An arginine on a strand of the target, an orphan protein from Cytophagales, sets a positive charge beside a patch of largely uncharged side chains. An 81-residue minibinder faces this site with its second helix. Every structure and every change in binding here is computed, not measured.

Target sequence: MNILTTLLISISLASHAPIHSNKHEFHTSIAEIEYNNQSKAFEVSLRVFIDDFEKALGSLSGKKETLDKSDKHHQLIMKYIRQRFFITNRRGKKKEMTLIGKEFKTDAVWLYIEIPFRESLRKATFTNSILMEHFDDQVNIINLQYKGKKESFLFRKNKLVQGVNIGR

Starting binder: MPRSGSLRERIRRILERFLDRVEALLAAIGSYVRQLYEAIRRGLEPGDPEVERLVEKIQIAQYYLIFATLRLRDDLVEALQ

Here is the predicted structure of the unmutated complex.
């Protein structure tokens, strides 16, 4: 067994071992959001743990859900996401979102979402309550890049909505 | 052409990216902690907006460390497939 294989086994064991309470000691998600000036849309890369997300989708659908690489869950996924993760413009309108695709990485799924946004970010807000109905300790991070400016947001059960400051 | 040489180069870049990220994050946390110490020495209380902002920046940086370790694991697993 070479050094690289030993290192990978050690990292995997620390991440998934039952001895380490492998039910994801940190219930968390991260959304990397970048505004594309050409398409006038936000490009979202949202990472969630697969087992946590399957629990939420199953609660929504009323049956056990097991995610795979096919498109069969895409409507259910967006039904869930639209309820709990969105941007609202200054007039209080939730912006439309489209699931572009998903990708599995170890114990997580990356959701790629596009949000057309052709207006000022002034007084816009983000809402993010993903998985907070299942985990009181869920923390959700948004990293926003907009026209060369960066802003980070930390959401938890008592802070579900935050104003965007870099749009000013 | 041996694949192990290409694999070693990918692993090296993955490790370097991780080390650079962690080093930057620890430096940022150290700066926030120093600023918090100075704020407390000036007599600011836990409810002060500056204190609350600094604590939140530290919390965000801690979550970035978690995501950096998850990214490292994911990149290594992918490289070894």
């Amino acid at each position: 067994m070479n050094i690289l294989t030993t290192l990978l086994i050690s990292i995997s064991l620390a991440s998934h071992a039952p001895i380490h309470s492998n039910k994801h000691e940190f219930h968390t998600s991260i959304a990397e959001i970048e505004y594309n000036n050409q398409s006038k849309a936000f490009e979202v890369s949202l990472r969630v743990f697969i087992d946590d997300f399957e629990k939420a989708l199953g609660s929504l659908s009323g049956k056990k859900e097991t995610l795979d690489k096919s498109d069969k869950h895409h409507q259910l996924i967006m039904k869930y996401i639209r309820q709990r993760f969105f941007i609202t413009n200054r007039r209080g309108k939730k912006k439309e979102m489209t699931l572009i695709g998903k990708e599995f990485k170890t114990d997580a799924v990356w959701l790629y979402i596009e949000i057309p946004f052709r207006e000022s970010l002034r007084k816009a807000t983000f809402t993010n309550s993903i998985l907070m109905e299942h985990f009181d300790d869920q923390v959700n991070i948004i990293n926003l890049q907009y026209k060369g400016k960066k802003e980070s947001f930390l959401f938890r059960k008592n802070k579900l909505v935050q104003g965007v400051n870099i749009g000013r | 052409m041996p694949r192990s040489g290409s694999l070693r180069e990918r692993i090296r870049r993955i490790l370097e990216r991780f080390l650079d990220r962690v080093e930057a994050l620890l430096a940022a946390i150290g700066s926030y902690v120093r600023q918090l110490y100075e704020a407390i020495r000036r007599g600011l209380e836990p409810g002060d907006p500056e204190v609350e902002r600094l604590v939140e920046k530290i919390q965000i940086a801690q979550y970035y460390l978690i995501f950096a370790t998850l990214r490292l694991r994911d990149d290594l697993v992918e490289a070894l497939q």

Mutations are always in the binder. Each variant is built on and compared with the best design so far, initially the starting one.

## Variant 1

Problem: Does R73H/L80V compromise recognition of the target?

Solution: Yes, predicted recognition is badly compromised, leaving no reliable pose. Binder Arg73, although near the target's like-charged Arg47, packs on Thr106 and forms a salt bridge with Asp107. Shorter, mostly neutral histidine probably cannot keep that bridge. Binder Leu80 has no steady contact to lose.

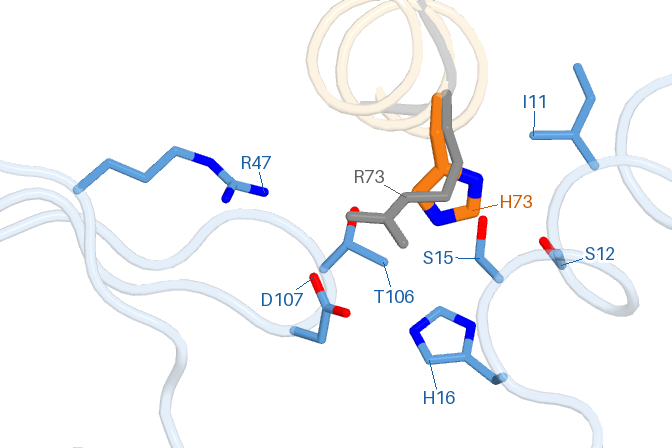
R73H, overlaid on the earlier pose near target Arg47, Thr106 and Asp107, with the old side chain gray, the new orange and target residues blue. Each close-up shows one of several predicted models, with close polar atoms joined by dashes; a bond that most other predictions lack is treated as absent in the text.

## Variant 2

Problem: Is Y63T/F67H likely to strengthen binding?

Solution: No, it probably weakens it greatly, and the placement becomes uncertain. Binder Tyr63 covers target Thr28, Val139 and Ile141, while Phe67 covers Thr28, Ser29 and Ile30. A small threonine and a polar histidine would bury less of these strands.

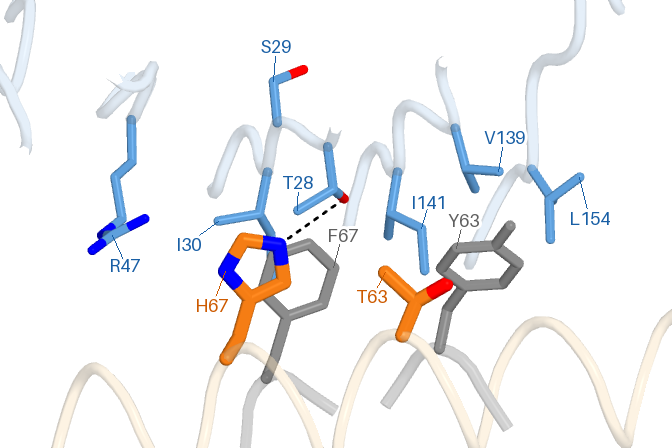
Y63T/F67H beside target Thr28, Ile30, Val139 and Ile141.

## Variant 3

Problem: What happens to affinity when F67P/L76V/E78K is introduced?

Solution: Predicted affinity falls steeply, with no dependable pose. Proline removes the Phe67 ring and may kink the helix, while lysine turns Glu78's attraction to target Lys105 into likely repulsion. Binder Leu76 lies outside the interface.

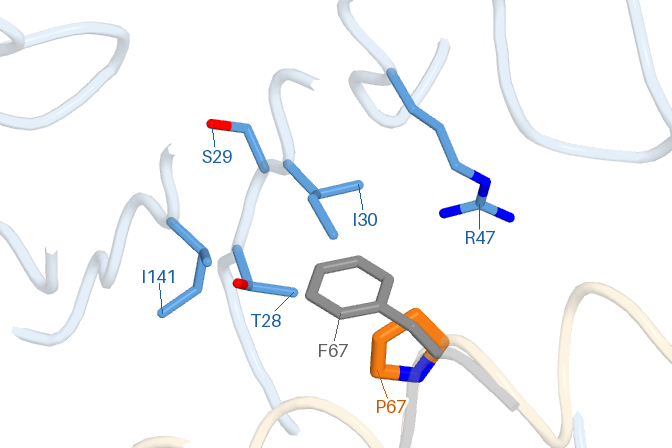
F67P on the earlier pose, near target Thr28, Ser29 and Ile30.

## Variant 4

Problem: Does F67Y/E78K/L80F impair recognition?

Solution: Yes, modelled recognition suffers severely, and no clear complex emerges. Tyrosine keeps the ring at 67 but adds a hydroxyl that may be costly to bury. With the charge reversal facing target Lys105 repeated and position 80 also changed, blame cannot be assigned.

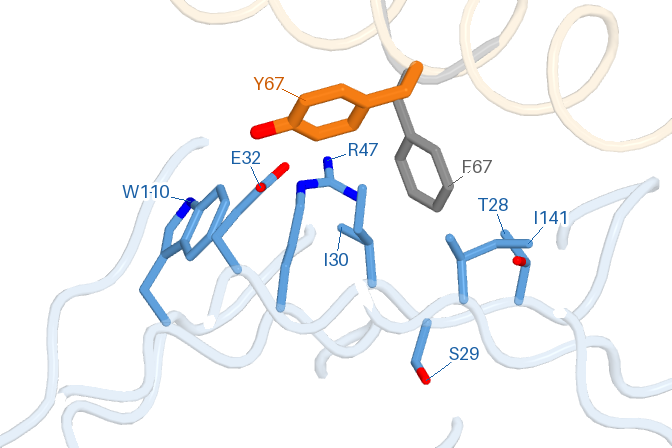
F67Y on the earlier pose, near target Thr28, Ile30 and Trp110.

## Variant 5

Problem: Is Y63Q/L70H/L80I likely to tighten binding?

Solution: No, binding is predicted to be far weaker, without a settled pose. Glutamine replaces the ring over target Val139 and Ile141, and histidine replaces the leucine against target Arg47. Both put polar groups where nonpolar packing seems useful.

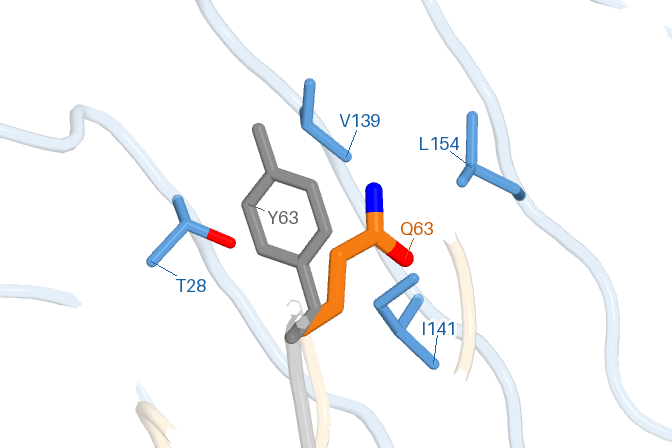
Y63Q on the earlier pose, near target Val139 and Ile141.

## Variant 6

Problem: How does affinity respond to Y64S/D74Y?

Solution: Computed affinity drops sharply, and the docking is doubtful. Binder Tyr64 packs on target Ile30, Ile141 and Asn143 and hydrogen-bonds to Asn143 and Ser152; serine may be too short to substitute. Meanwhile, a bulky ring replaces Asp74, which hydrogen-bonds to target Thr106.

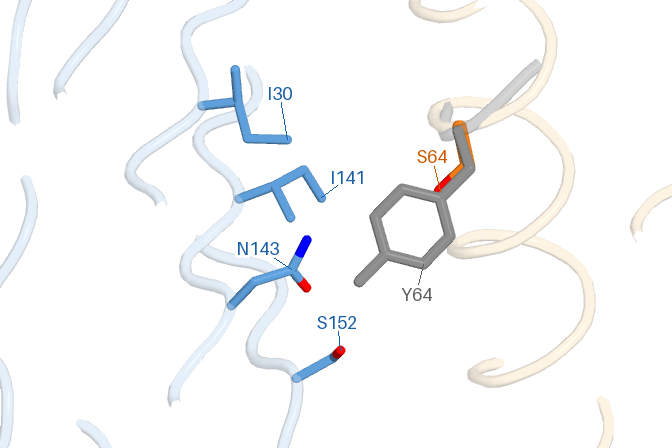
Y64S on the earlier pose, near target Asn143 and Ser152.

## Variant 7

Problem: Does Y63W/Y64F/F67Y compromise recognition?

Solution: Yes, heavily in the prediction, which yields no trustworthy pose. All three positions stay aromatic, but 63 grows, 64 loses its hydrogen-bonding hydroxyl and 67 gains one. Aromatic character alone appears insufficient on these strands.

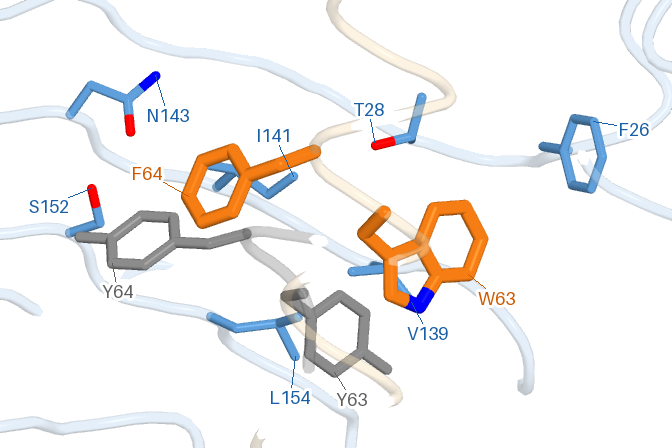
Y63W/Y64F beside target Val139, Ile141, Asn143 and Ser152.

## Variant 8

Problem: Is D74H/L80V likely to strengthen binding?

Solution: No, it probably weakens it drastically, leaving the binder's position unresolved. Histidine may disrupt Asp74's hydrogen bond to target Thr106 and removes a negative charge near Lys105. Leu80 makes no lasting contact, but its mutation could still matter through the binder's fold.

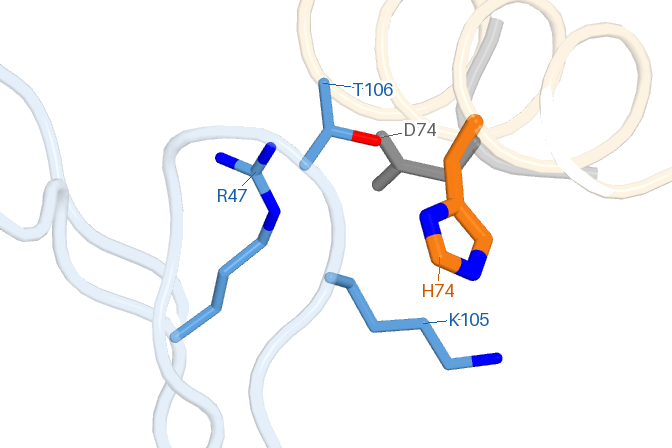
D74H on the earlier pose, near target Lys105 and Thr106.

## Variant 9

Problem: What does Q59N/L70A/D74P do to affinity?

Solution: Predicted affinity plunges, with no convincing pose. Shortening Gln59 endangers its hydrogen bond to target Arg156, alanine offers Arg47 little packing, and proline cannot make Asp74's side-chain bond to Thr106. Proline may also distort the helix.

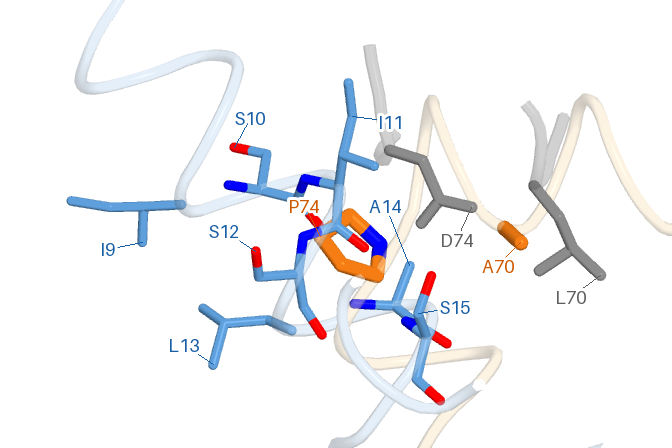
L70A/D74P on the earlier pose, with target Ile9 through Ser15.

## Variant 10

Problem: Does F67I/D74E/V77I harm recognition?

Solution: Yes, computed recognition is much poorer and the pose uncertain. Isoleucine lacks the flat face Phe67 lays across target Thr28 to Ile30, and glutamate's extra length may misplace the bond to Thr106. Binder Val77 has no regular partner.

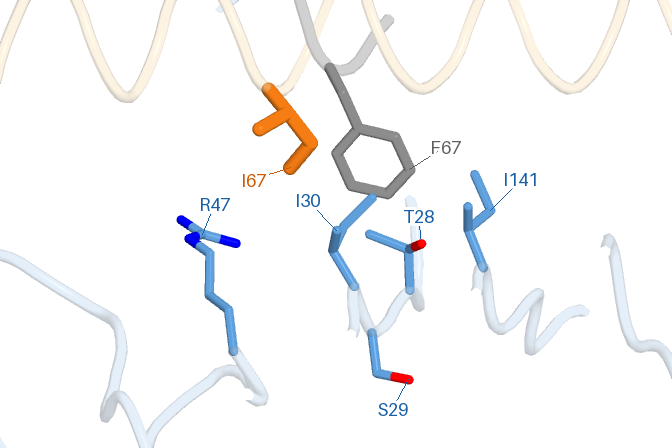
F67I beside target Thr28, Ser29 and Ile30.

## Variant 11

Problem: Is Y64F/F67L/V77I likely to improve binding?

Solution: No, much weaker binding is expected, and no pose stands out. Phenylalanine at 64 cannot hydrogen-bond to target Asn143 or Ser152, and leucine at 67 offers less surface. Hydrophobicity survives, so shape or polar pairing may be what is missing.

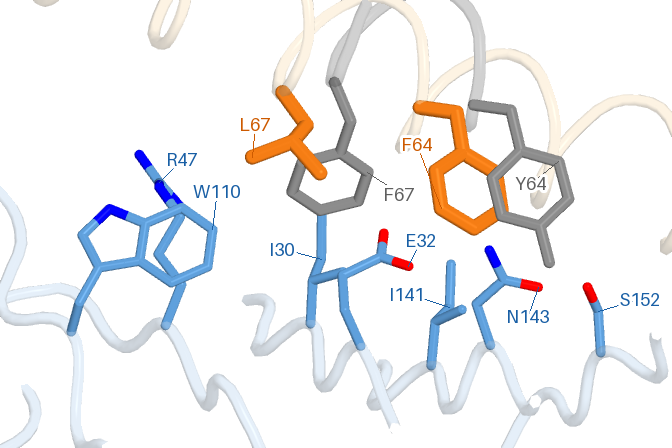
Y64F/F67L beside target Ile30, Asn143 and Ser152.

## Variant 12

Problem: What happens to affinity with E56A/I60S/R73V?

Solution: Modelled affinity falls a long way, with the arrangement in doubt. The mutations remove the charges behind two salt bridges, Glu56 to target Lys159 and Arg73 to target Asp107. Serine also replaces the isoleucine resting on target Ser152 and Leu154. Any of these losses could contribute.

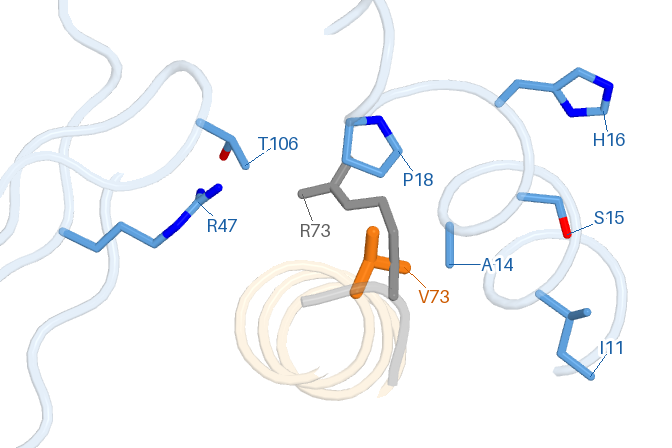
R73V beside target Arg47 and Thr106.

## Variant 13

Problem: Does L70F/L72F/E78D compromise recognition?

Solution: No, predicted recognition improves, and this becomes the best design so far. The pose shifts. Where Leu70 touched only target Arg47, Phe70 also reaches Phe26 and Phe49. Asp78 keeps the salt bridge to Lys105, and position 72 stays clear of the target. A ring suits this arginine and its aromatic neighbours, making Phe70 the likeliest contributor, though it is not tested alone.

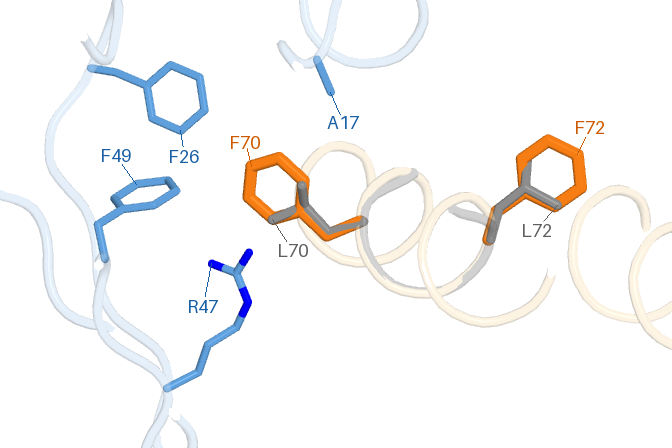
L70F/L72F, with the old binder laid onto the new pose, near target Phe26, Arg47 and Phe49.

## Variant 14

Problem: Is F67R/R73A likely to strengthen binding?

Solution: No, it probably weakens it severely, and the pose becomes unreliable. Arginine at 67 brings a positive charge onto an uncharged patch near target Arg47. Alanine at 73 removes a like-charge encounter with Arg47 but also forfeits the bridge to Asp107.

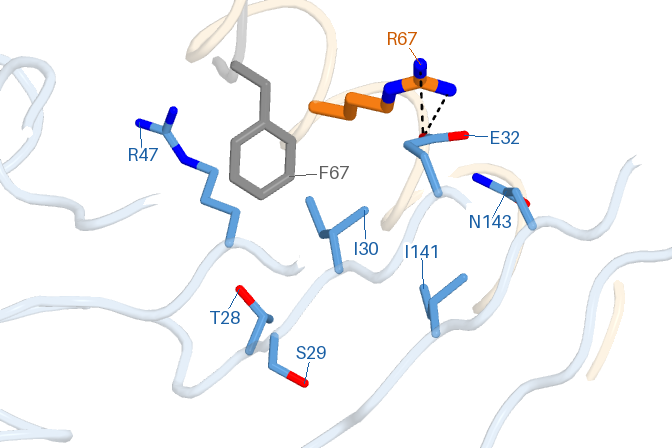
F67R beside target Thr28, Ile30 and Arg47.

## Variant 15

Problem: What happens to affinity when K57Q/Y64N is introduced?

Solution: Predicted affinity rises greatly, and both mutations are carried forward. Tyr64, which by now packs on target Ile30 and hydrogen-bonds to Ser152, gives way to an asparagine bonded to Asn143. The pose shifts again, adding packing of binder Ile60 on target Phe153 and binder Asp74 on target Lys105.

A compact amide may let the helix settle while keeping a polar link that phenylalanine cannot make and serine may not reach. Position 57 has no steady contact before or after, but its share is not isolated.

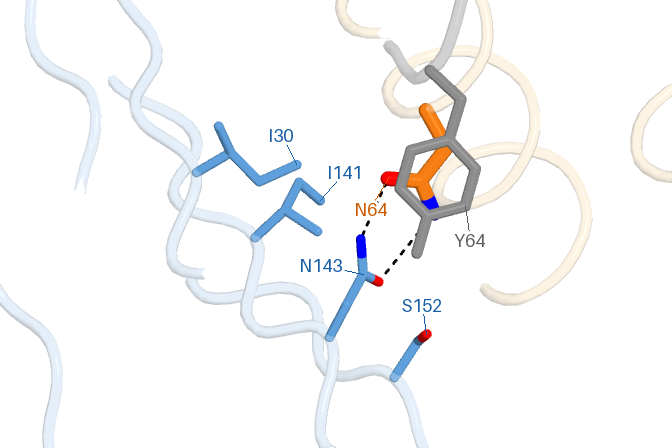
Y64N beside target Ile30, Asn143 and Ser152.

## Variant 16

Problem: Does L26G/D78A compromise recognition?

Solution: No, predicted recognition is essentially unaffected, and the best design so far stays. Binder position 26, in the first helix, is away from the interface either way. Alanine gives up Asp78's packing and salt bridge with target Lys105, suggesting that this pairing is dispensable here.

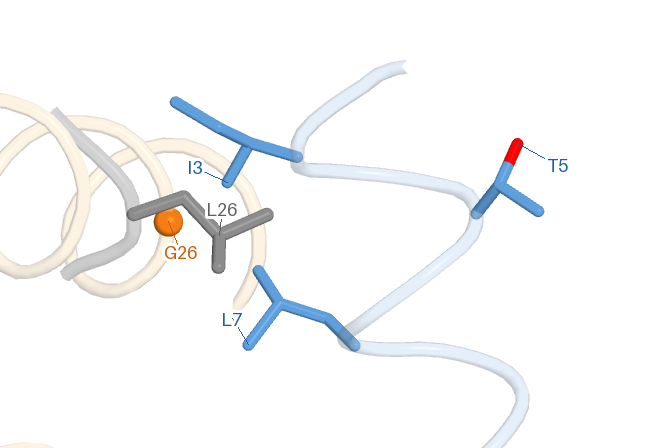
L26G with target Ile3, Thr5 and Leu7.

## Variant 17

Problem: Is F67L/R73H/D78Q likely to strengthen binding?

Solution: No, it probably weakens it greatly. Leu67 keeps Phe67's contacts with target Ile30 and Ile141 but loses Thr28 and Ser29. His73 still touches Thr106 but loses the bridge to Asp107. Gln78 trades packing and a salt bridge with Lys105 for a hydrogen bond. Since alanine was tolerated at 78, positions 67 and 73 are the stronger suspects.

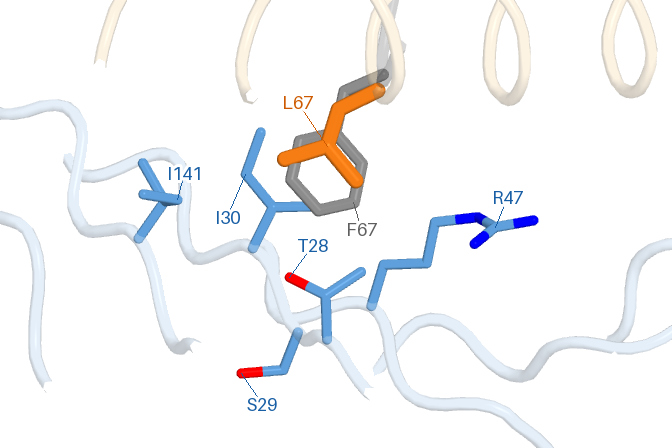
F67L beside target Thr28, Ser29, Ile30 and Ile141.

## What the target wants

The best design overall is variant 15, carrying K57Q/Y64N/L70F/L72F/E78D. It has a confidently modelled interface and is predicted to bind far better than the start.

Final binder: MPRSGSLRERIRRILERFLDRVEALLAAIGSYVRQLYEAIRRGLEPGDPEVERLVEQIQIAQYNLIFATFRFRDDLVDALQ

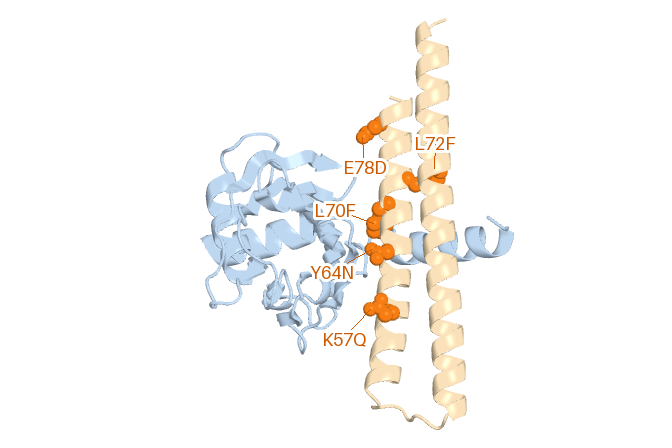
The final complex, with the target pale blue, the binder pale orange and side chains that differ from the start as orange spheres.

The predictions favor a nonpolar stripe along the binder's second helix. Ile60 rests on target Ser152 to Leu154, Tyr63 on Phe26, Val139, Ile141 and Leu154, and Ile66 on Phe26. Phe67 spans target Thr28 to Ile30 and Ile141, and Phe70 meets Arg47 and Phe49.

Around the stripe, they favor a compact amide at 64 for target Asn143, an acid at 56 for Lys159, glutamine at 59 for Arg156, arginine at 73 for Asp107 and aspartate at 74 for Thr106. The acid at 78 appears optional.

They disfavor prolines in this helix, lysine facing target Lys105, and replacing Tyr63, Phe67, Arg73 or Asp74, even conservatively. Each warning rests on combined mutations, so the cost of any single substitution remains an inference.